A glutamate on a helix near the end of the target's chain stood out at this site, because the starting nanobody's CDR2 loop gathered around it with both backbone and side chains. The target was the sulfur relay protein TusB/DsrH from Paraglaciecola. Nothing here rests on a binding measurement; every structure and effect was predicted.

The target sequence was: MILHKISTSPFTHLALQHCLQRIDEIDALLLTQDAVYAVMHQTLNSKLAELDSVFVLKEDAEARGVHVKSNHIQLISYAEFVDLSLEYEKVMSW

The nanobody, our binder, began as: EVQLVESGGGVVQPGGSLRLSCAASGFTISGAIMYWYRQAAGIERELIASIYITGVTLYVDSVKGRFTISRDNSENTMYLQMNSLRAEDTGLYYCTAKILSRSPERRRSTTYWGQGTLVTVSS

Modelled complex:
Amino acid sequence: MILHKISTSPFTHLALQHCLQRIDEIDALLLTQDAVYAVMHQTLNSKLAELDSVFVLKEDAEARGVHVKSNHIQLISYAEFVDLSLEYEKVMSW
Amino acid sequence: EVQLVESGGGVVQPGGSLRLSCAASGFTISGAIMYWYRQAAGIERELIASIYITGVTLYVDSVKGRFTISRDNSENTMYLQMNSLRAEDTGLYYCTAKILSRSPERRRSTTYWGQGTLVTVSS
């Protein structure tokens, strides 16, 4: 299991789209920094809902005024991210 | 054959407490990611609590501080302690298990669902 970490906006970069093409069904996705704007992207937000484990870093969403409304996306703190990273073989940044 | 059986639901007054149980058979819960979902009438199922293989727990904001997920590996049973219950907590509560494939060449997961246990918080 791999935790895929995205830090760039899907409105300006292709990192999330490339990740979604390669992500395994047992992997998780973490949206950090400008990647939190993905929850506001109509097309990509629906693709996020198809994934099993999608996380948004709470501090990054709060700093940007982004409100996560989806039942399938979990807000996590930096401390929870550190703990959760132990569940995965590695963290892959895109 | 994997089975998940929920119990402990019932009728409780606002401010009350309930403890839900999810008895598992056909797999060892310490090797699975376990979840609690709830579904109110006319609403989609909502993930409310998770417990991961290492014991990390996550909660949605609406239940943080009121609900506690736990497991007893010797009883192969997961629990949800629900305190300070509110009318909006009324619904059908499901446990689920995400079990990883043992095949190293093809990593897959399978999700199993219980049948649910009804919680009614009545004024």
């Amino acid at each position: 299991m791999i935790l895929h970490k995205i830090s760039t906006s899907p409105f300006t970069h292709l990192a999330l789209q490339h990740c979604l093409q390669r992500i395994d069904e047992i992997d998780a996705l973490l949206l950090t920094q400008d990647a939190v704007y993905a929850v506001m992207h109509q097309t990509l937000n629906s693709k996020l809902a198809e994934l099993d484990s999608v996380f948004v870093l709470k501090e990054d969403a709060e700093a940007r005024g982004v409100h996560v409304k989806s039942n399938h996306i979990q807000l996590i703190s930096y401390a929870e991210f550190v703990d959760l990273s132990l569940e995965y073989e590695k963290v892959m940044s895109w | 054959e994997v089975q998940l059986v929920e119990s402990g639901g019932g009728v409780v007054q606002p401010g009350g407490s309930l403890r839900l149980s999810c008895a598992a058979s056909g797999f060892t819960i310490s090797g699975a990611i376990m979840y609690w979902y709830r579904q109110a009438a006319g609403i989609e199922r909502e993930l409310i609590a998770s417990i991961y293989i290492t014991g990390v727990t996550l909660y949605v904001d609406s239940v943080k501080g009121r609900f506690t997920i736990s497991r007893d590996n010797s009883e192969n049973t997961m629990y949800l302690q629900m305190n300070s219950l509110r009318a909006e907590d009324t619904g059908l509560y499901y446990c689920t298990a995400k079990i990883l494939s043992r095949s190293p060449e093809r990593r897959r997961s399978t999700t199993y669902w219980g049948q649910g246990t009804l919680v009614t918080v009545s004024s």

With residues numbered sequentially along each chain, that glutamate was the target's Glu87, met by binder residues Tyr52, Ile53 and Thr54. The binder's CDR3 covered another patch, around target residues Met1, Ile26 and Asp52. Every replacement was made in the binder, and each variant was compared with the best so far, the working design.

We begin with Leu58→Thr, for which predicted affinity fell sharply. This CDR2 leucine had rested against the target's Phe55 and Glu80, and with threonine the model found no reliable way to dock the binder. A shorter, more polar side chain probably could not cover the phenylalanine ring as leucine did.

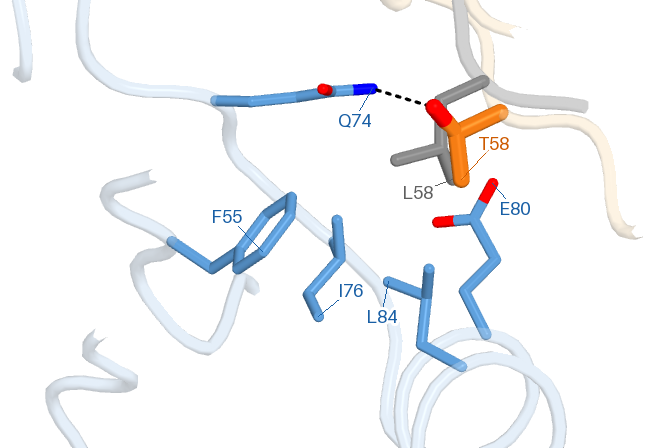
Leu58→Thr is shown with the old side chain in gray, the new one in orange, and target residues including Phe55, Ile76 and Glu80 in blue. Throughout, dashed lines are the polar contacts of just the one model drawn; only those that persist from model to model count as bonds in the text.

The variant Tyr52→Lys/Thr54→Asn/Ser109→Tyr scored far below the working design. Tyr52 had lain against the target's Leu84 and Glu87, Thr54 had hydrogen-bonded to Glu87, and Ser109 in CDR3 had only grazed the surface. No dependable complex emerged. A lysine near a glutamate may sound attractive, but it may have cost the packing of the aromatic ring, although any of the replacements could have contributed.

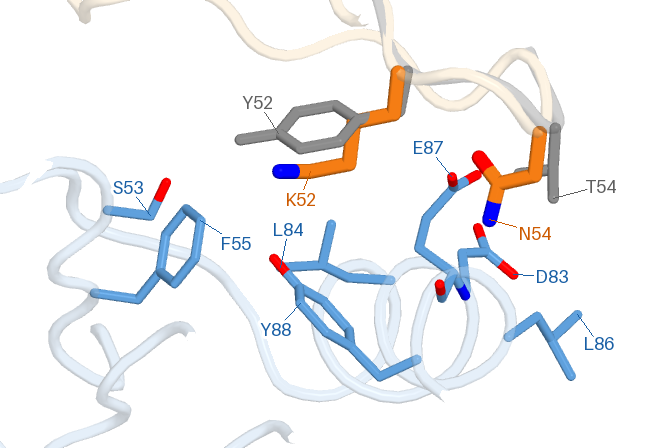
Tyr52→Lys/Thr54→Asn is laid onto the earlier design's pose, beside target residues Leu84, Leu86 and Glu87.

With Tyr52→Lys/Arg107→Tyr, the nanobody was much less likely to bind, by the model. Along with the tyrosine, it gave up a CDR3 arginine that had leaned on the target's Ile26, and its placement became uncertain. Suspicion fell on Lys52, shared with the previous variant, though neither variant isolated it.

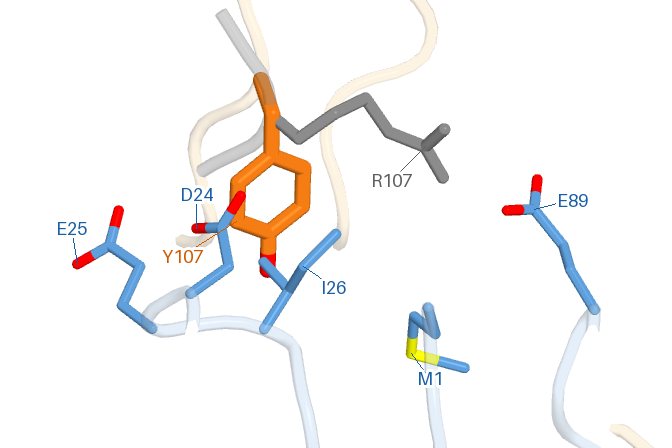
Arg107→Tyr is superimposed on the earlier pose, near target residues Glu25, Ile26 and Glu89.

Thr54→His/Lys98→Tyr/Arg108→Asp left predicted affinity about where it was. Histidine preserved the threonine's contacts with target Glu87, and the binder's neighboring Gly55 and Val56 gained backbone hydrogen bonds to that glutamate. In CDR3, Tyr98 traded a salt bridge with target Asp52 for a hydrogen bond, while position 108 remained peripheral. Gains and losses may have cancelled, and the starting design stayed in place.

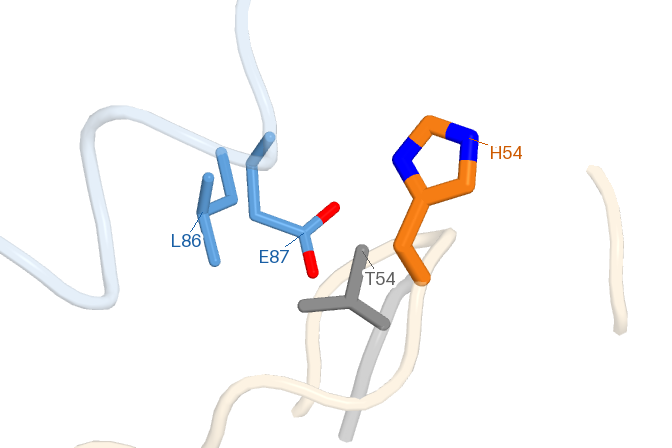
Thr54→His appears beside the target's Leu86 and Glu87.

Next came Lys98→Arg, and the modelled interface improved. Lysine had offered just the salt bridge to the target's Asp52. Arginine kept it, packed against that aspartate, and added hydrogen bonds to the target's Ser53 and the backbone of Ile26. Its broad guanidinium group can donate hydrogen bonds in several directions, which plausibly suited this cluster of acceptors. Arg98 entered the working design.

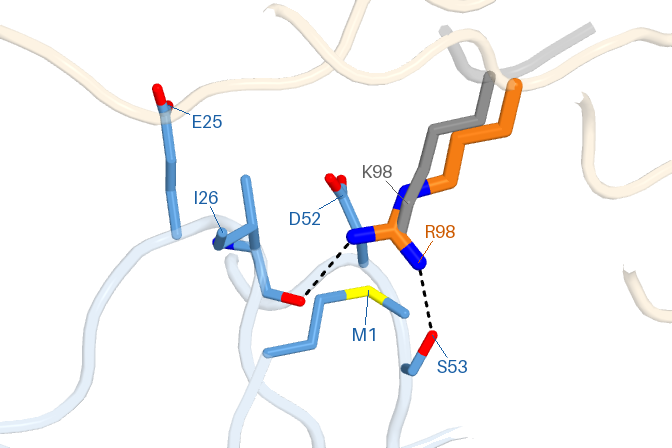
Lys98→Arg is drawn with target residues Ile26, Asp52 and Ser53.

The combination Arg106→Asn/Arg108→Val/Ser109→Asn was expected to reduce affinity. Position 106 had no stable contact before or after, and Val108 largely lost the arginine's packing on target Glu25. Asn109 actually added contacts, reaching the target's Ile26 and Glu25 backbone while retaining a hydrogen bond to Asp52. Perhaps removing positive charge near an acidic surface outweighed those additions. The variant was set aside.

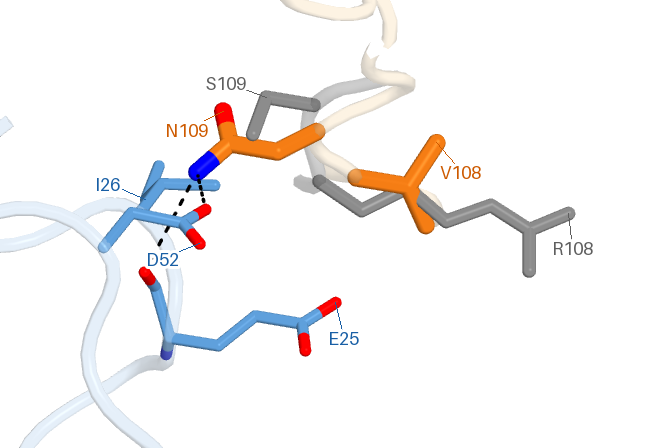
Arg108→Val/Ser109→Asn is shown against the target's Glu25, Ile26 and Asp52.

Thr54→Tyr/Val56→Tyr/Arg107→Ile scored about level with the working design. Tyr56 extended the valine's contact with target Asp83 to Leu84 and Glu87, and Ile107 still lay on target Ile26. Tyr54, however, lost the side-chain hydrogen bond to Glu87. Elsewhere some contacts formed, while the binder's framework Leu47 left target Gln74. The extra bulk brought no net predicted benefit, and none of these replacements was kept.

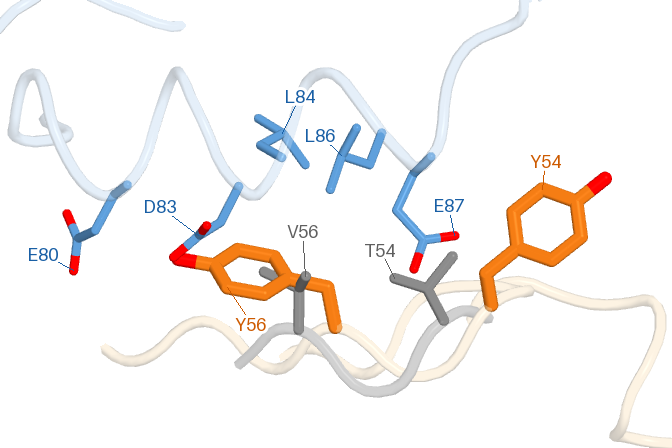
Thr54→Tyr/Val56→Tyr appears along target residues Asp83, Leu84, Leu86 and Glu87.

With Ser50→Arg/Tyr52→Arg, the modelled interface deteriorated severely. Ser50 had only brushed the target's Gln74, whereas Tyr52 had packed against the helix carrying Leu84 and Glu87. The variant could not be placed with confidence. Crowding at position 50 or loss of the ring could explain that; either way, positive charge alone seemed insufficient for this acidic target.

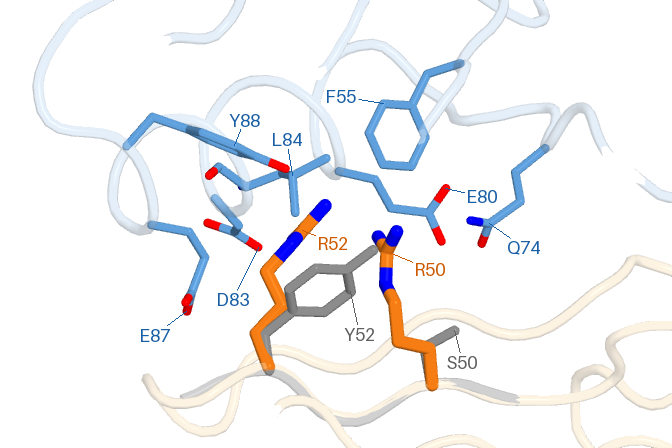
Ser50→Arg/Tyr52→Arg is overlaid on the earlier pose, with target residues Phe55, Gln74, Leu84 and Glu87.

For Val56→Thr/Leu100→Phe, predicted affinity rose. Threonine is about the size of valine but carries a hydroxyl, and it retained the packing on target Asp83 while adding hydrogen bonds to that residue's backbone and to Glu87. Phe100 covered the target's Met1 and Ile26, as leucine had, with a larger hydrophobic face. The binder's Arg108 also gained a salt bridge to target Glu25. The credit could not be divided, and both replacements were carried forward.

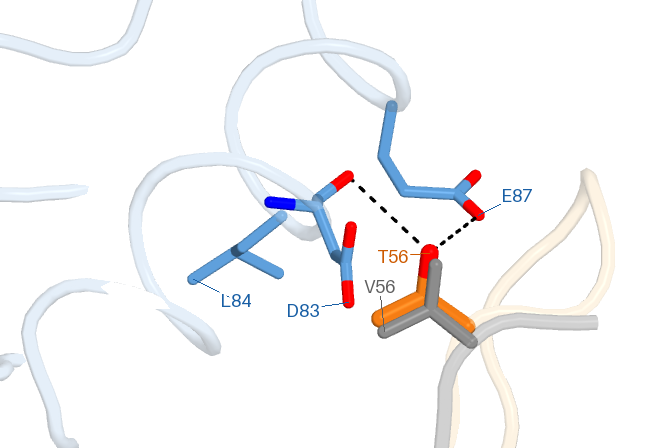
Val56→Thr is drawn next to the target's Asp83, Leu84 and Glu87.

Ile53→Arg/Arg102→Leu/Thr111→Asn made the nanobody more likely to bind, by the model. Ile53 had held target Glu87 only through its own backbone; arginine added a salt bridge, a hydrogen bond to the glutamate's backbone, and packing on both Glu87 and Met1. In CDR3, previously unengaged positions joined in, with Leu102 settling against the target's hydrophobic Ile26 and Asn111 hydrogen-bonding to Asp52. Although the binder's Gly55 and Thr56 lost their hydrogen bonds to Glu87, all three replacements joined the working design.

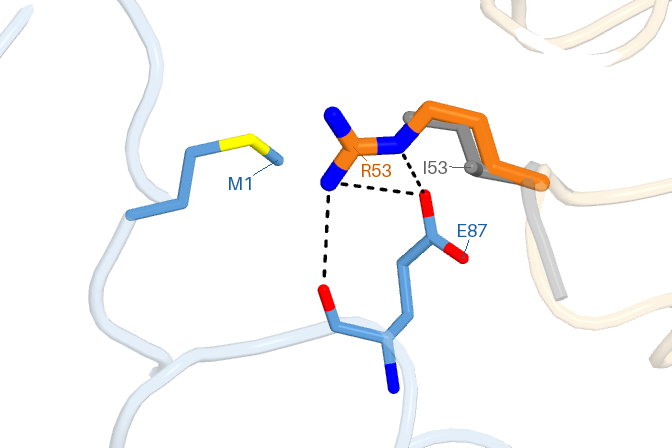
Ile53→Arg is shown with target residues Met1 and Glu87.

Then came Arg98→Trp, which was expected to reduce affinity greatly. Arginine had by now linked the target's Asp52, Ser53 and Glu25 backbone, and tryptophan yielded no credible docking. Lost charge was probably only part of the reason, since tyrosine had been tolerated in place of lysine in an earlier combination. The larger, rigid indole may have fitted this polar spot poorly.

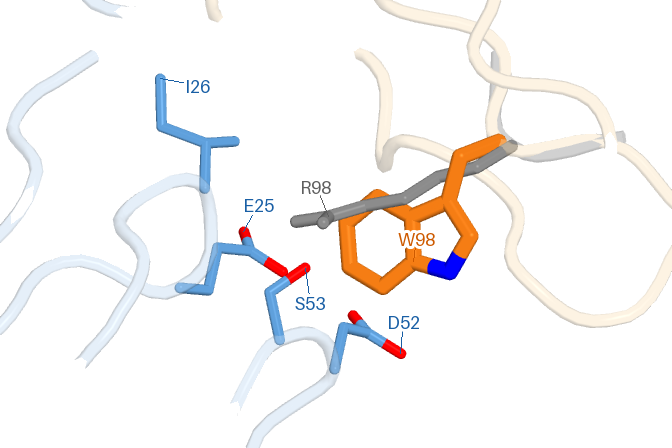
Arg98→Trp is laid onto the earlier pose, among target residues Glu25, Ile26, Asp52 and Ser53.

Thr56→Tyr scored below the working design. The ring lay against the target's Asp83 and Leu84, but the hydrogen bond to the Asp83 backbone disappeared, as did packing between binder Thr54 and target Leu86. Tyrosine had seemed acceptable when it replaced valine, which had no such bond to lose. That suggested a real role for threonine's short-reaching hydroxyl, and Thr56 stayed.

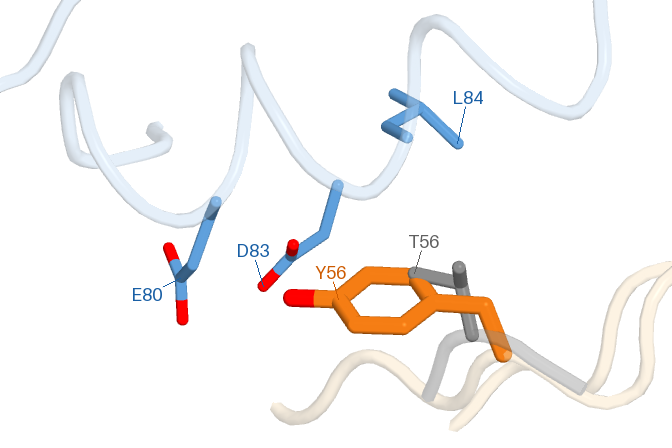
Thr56→Tyr appears beside the target's Glu80, Asp83 and Leu84.

With Tyr52→Ala, predicted affinity fell steeply. Trimming the side chain to a methyl group removed the ring that had covered target Leu84 and Glu87, and the model no longer settled on a complex. Here position 52 was changed alone, supporting the inference that losing this tyrosine had also hurt the earlier lysine and arginine variants.

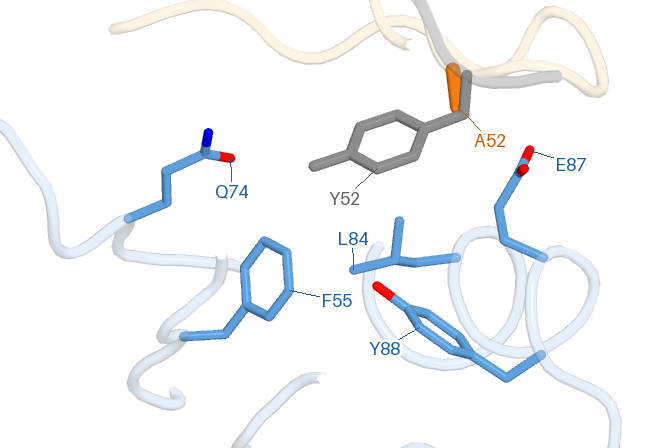
Tyr52→Ala is drawn with target residues Phe55, Leu84, Glu87 and Tyr88.

Arg53→Ile/Asn111→Thr restored two starting residues, and the modelled interface deteriorated. Position 53 lost its salt bridge to target Glu87 and its packing on Met1, while position 111 let go of target Asp52. Hydrogen bonds from the binder's Gly55 and Thr56 to Glu87 returned without making up the difference. Since Leu102 remained, Arg53, Asn111 or both appeared to matter in their own right, and both were retained.

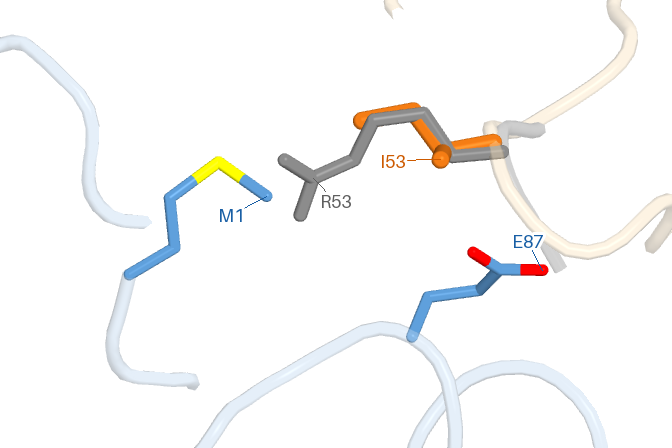
Arg53→Ile is shown next to the target's Met1 and Glu87.

The variant Arg98→Met/Arg107→Val/Ser109→Phe was far less likely to bind, by the model. It removed the polar network around target Asp52, along with an arginine at 107 that had packed on target Ile26 and paired with Glu89. It also put a large ring where serine had scarcely reached the surface. No trustworthy arrangement remained to inspect, but losing Arg98 was a plausible contributor.

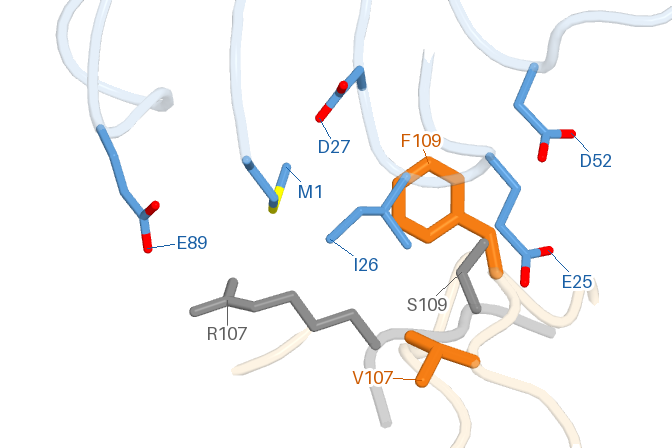
Arg107→Val/Ser109→Phe is superimposed on the earlier pose, near target residues Glu25, Ile26, Asp52 and Glu89.

Tyr52→Trp/Arg107→Lys/Arg108→Asn scored far below the working design. Tryptophan kept an aromatic ring at the position facing target Leu84 and Glu87, lysine kept the charge that had paired with target Glu89, and Arg108 had been only marginally engaged. Even so, the binder's placement became unreliable. The contacts did not settle why, though the history of position 52 suggested a need for tyrosine's particular shape.

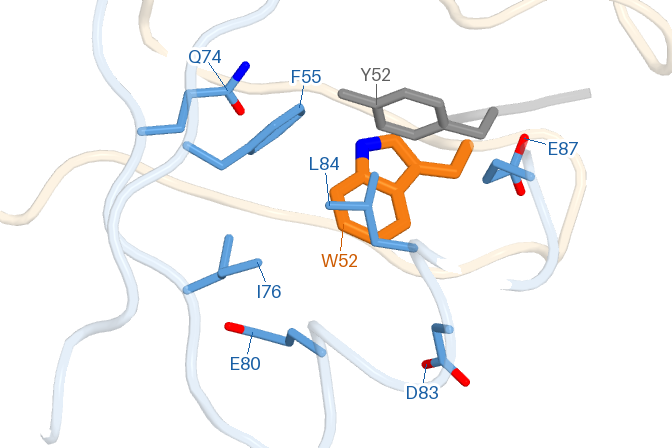
Tyr52→Trp appears among target residues Phe55, Gln74, Leu84 and Glu87.

The best design overall therefore carried Ile53→Arg/Val56→Thr/Lys98→Arg/Leu100→Phe/Arg102→Leu/Thr111→Asn. It scored far above the starting nanobody, and its interface was predicted with confidence.

Its sequence was: EVQLVESGGGVVQPGGSLRLSCAASGFTISGAIMYWYRQAAGIERELIASIYRTGTTLYVDSVKGRFTISRDNSENTMYLQMNSLRAEDTGLYYCTARIFSLSPERRRSTNYWGQGTLVTVSS

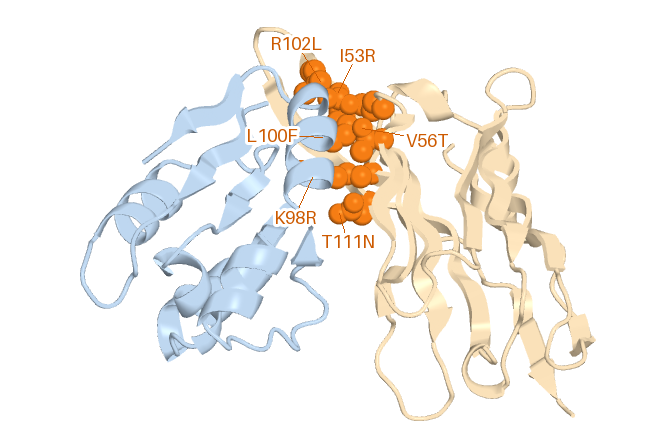
The whole final complex is shown with the target in pale blue, the binder in pale orange, and side chains that differ from the start as orange spheres.

So what did this target want from a binder? Along its helix from Glu80 to Glu87, the predictions favored a CDR2 with Tyr52 and Leu58 for packing, a small hydroxyl-bearing Thr56 for the target's Asp83 backbone, and Arg53 for Glu87. Binder position 54 seemed more permissive, keeping its backbone hydrogen bond as histidine or tyrosine.

In CDR3, they favored Arg98 facing the target's Asp52 and Ser53. Asn111 beside that aspartate, and hydrophobic Phe100 and Leu102 over the target's Met1 and Ile26 patch, were also favored, though their support, like that for Arg53, came from combined replacements.

The predictions argued against replacing Tyr52, shortening Leu58 to threonine, putting tryptophan at position 98, or stripping several arginines from CDR3. Above all, they favored positive charge placed where it could reach an acidic partner, with the hydrophobic packing around it left intact.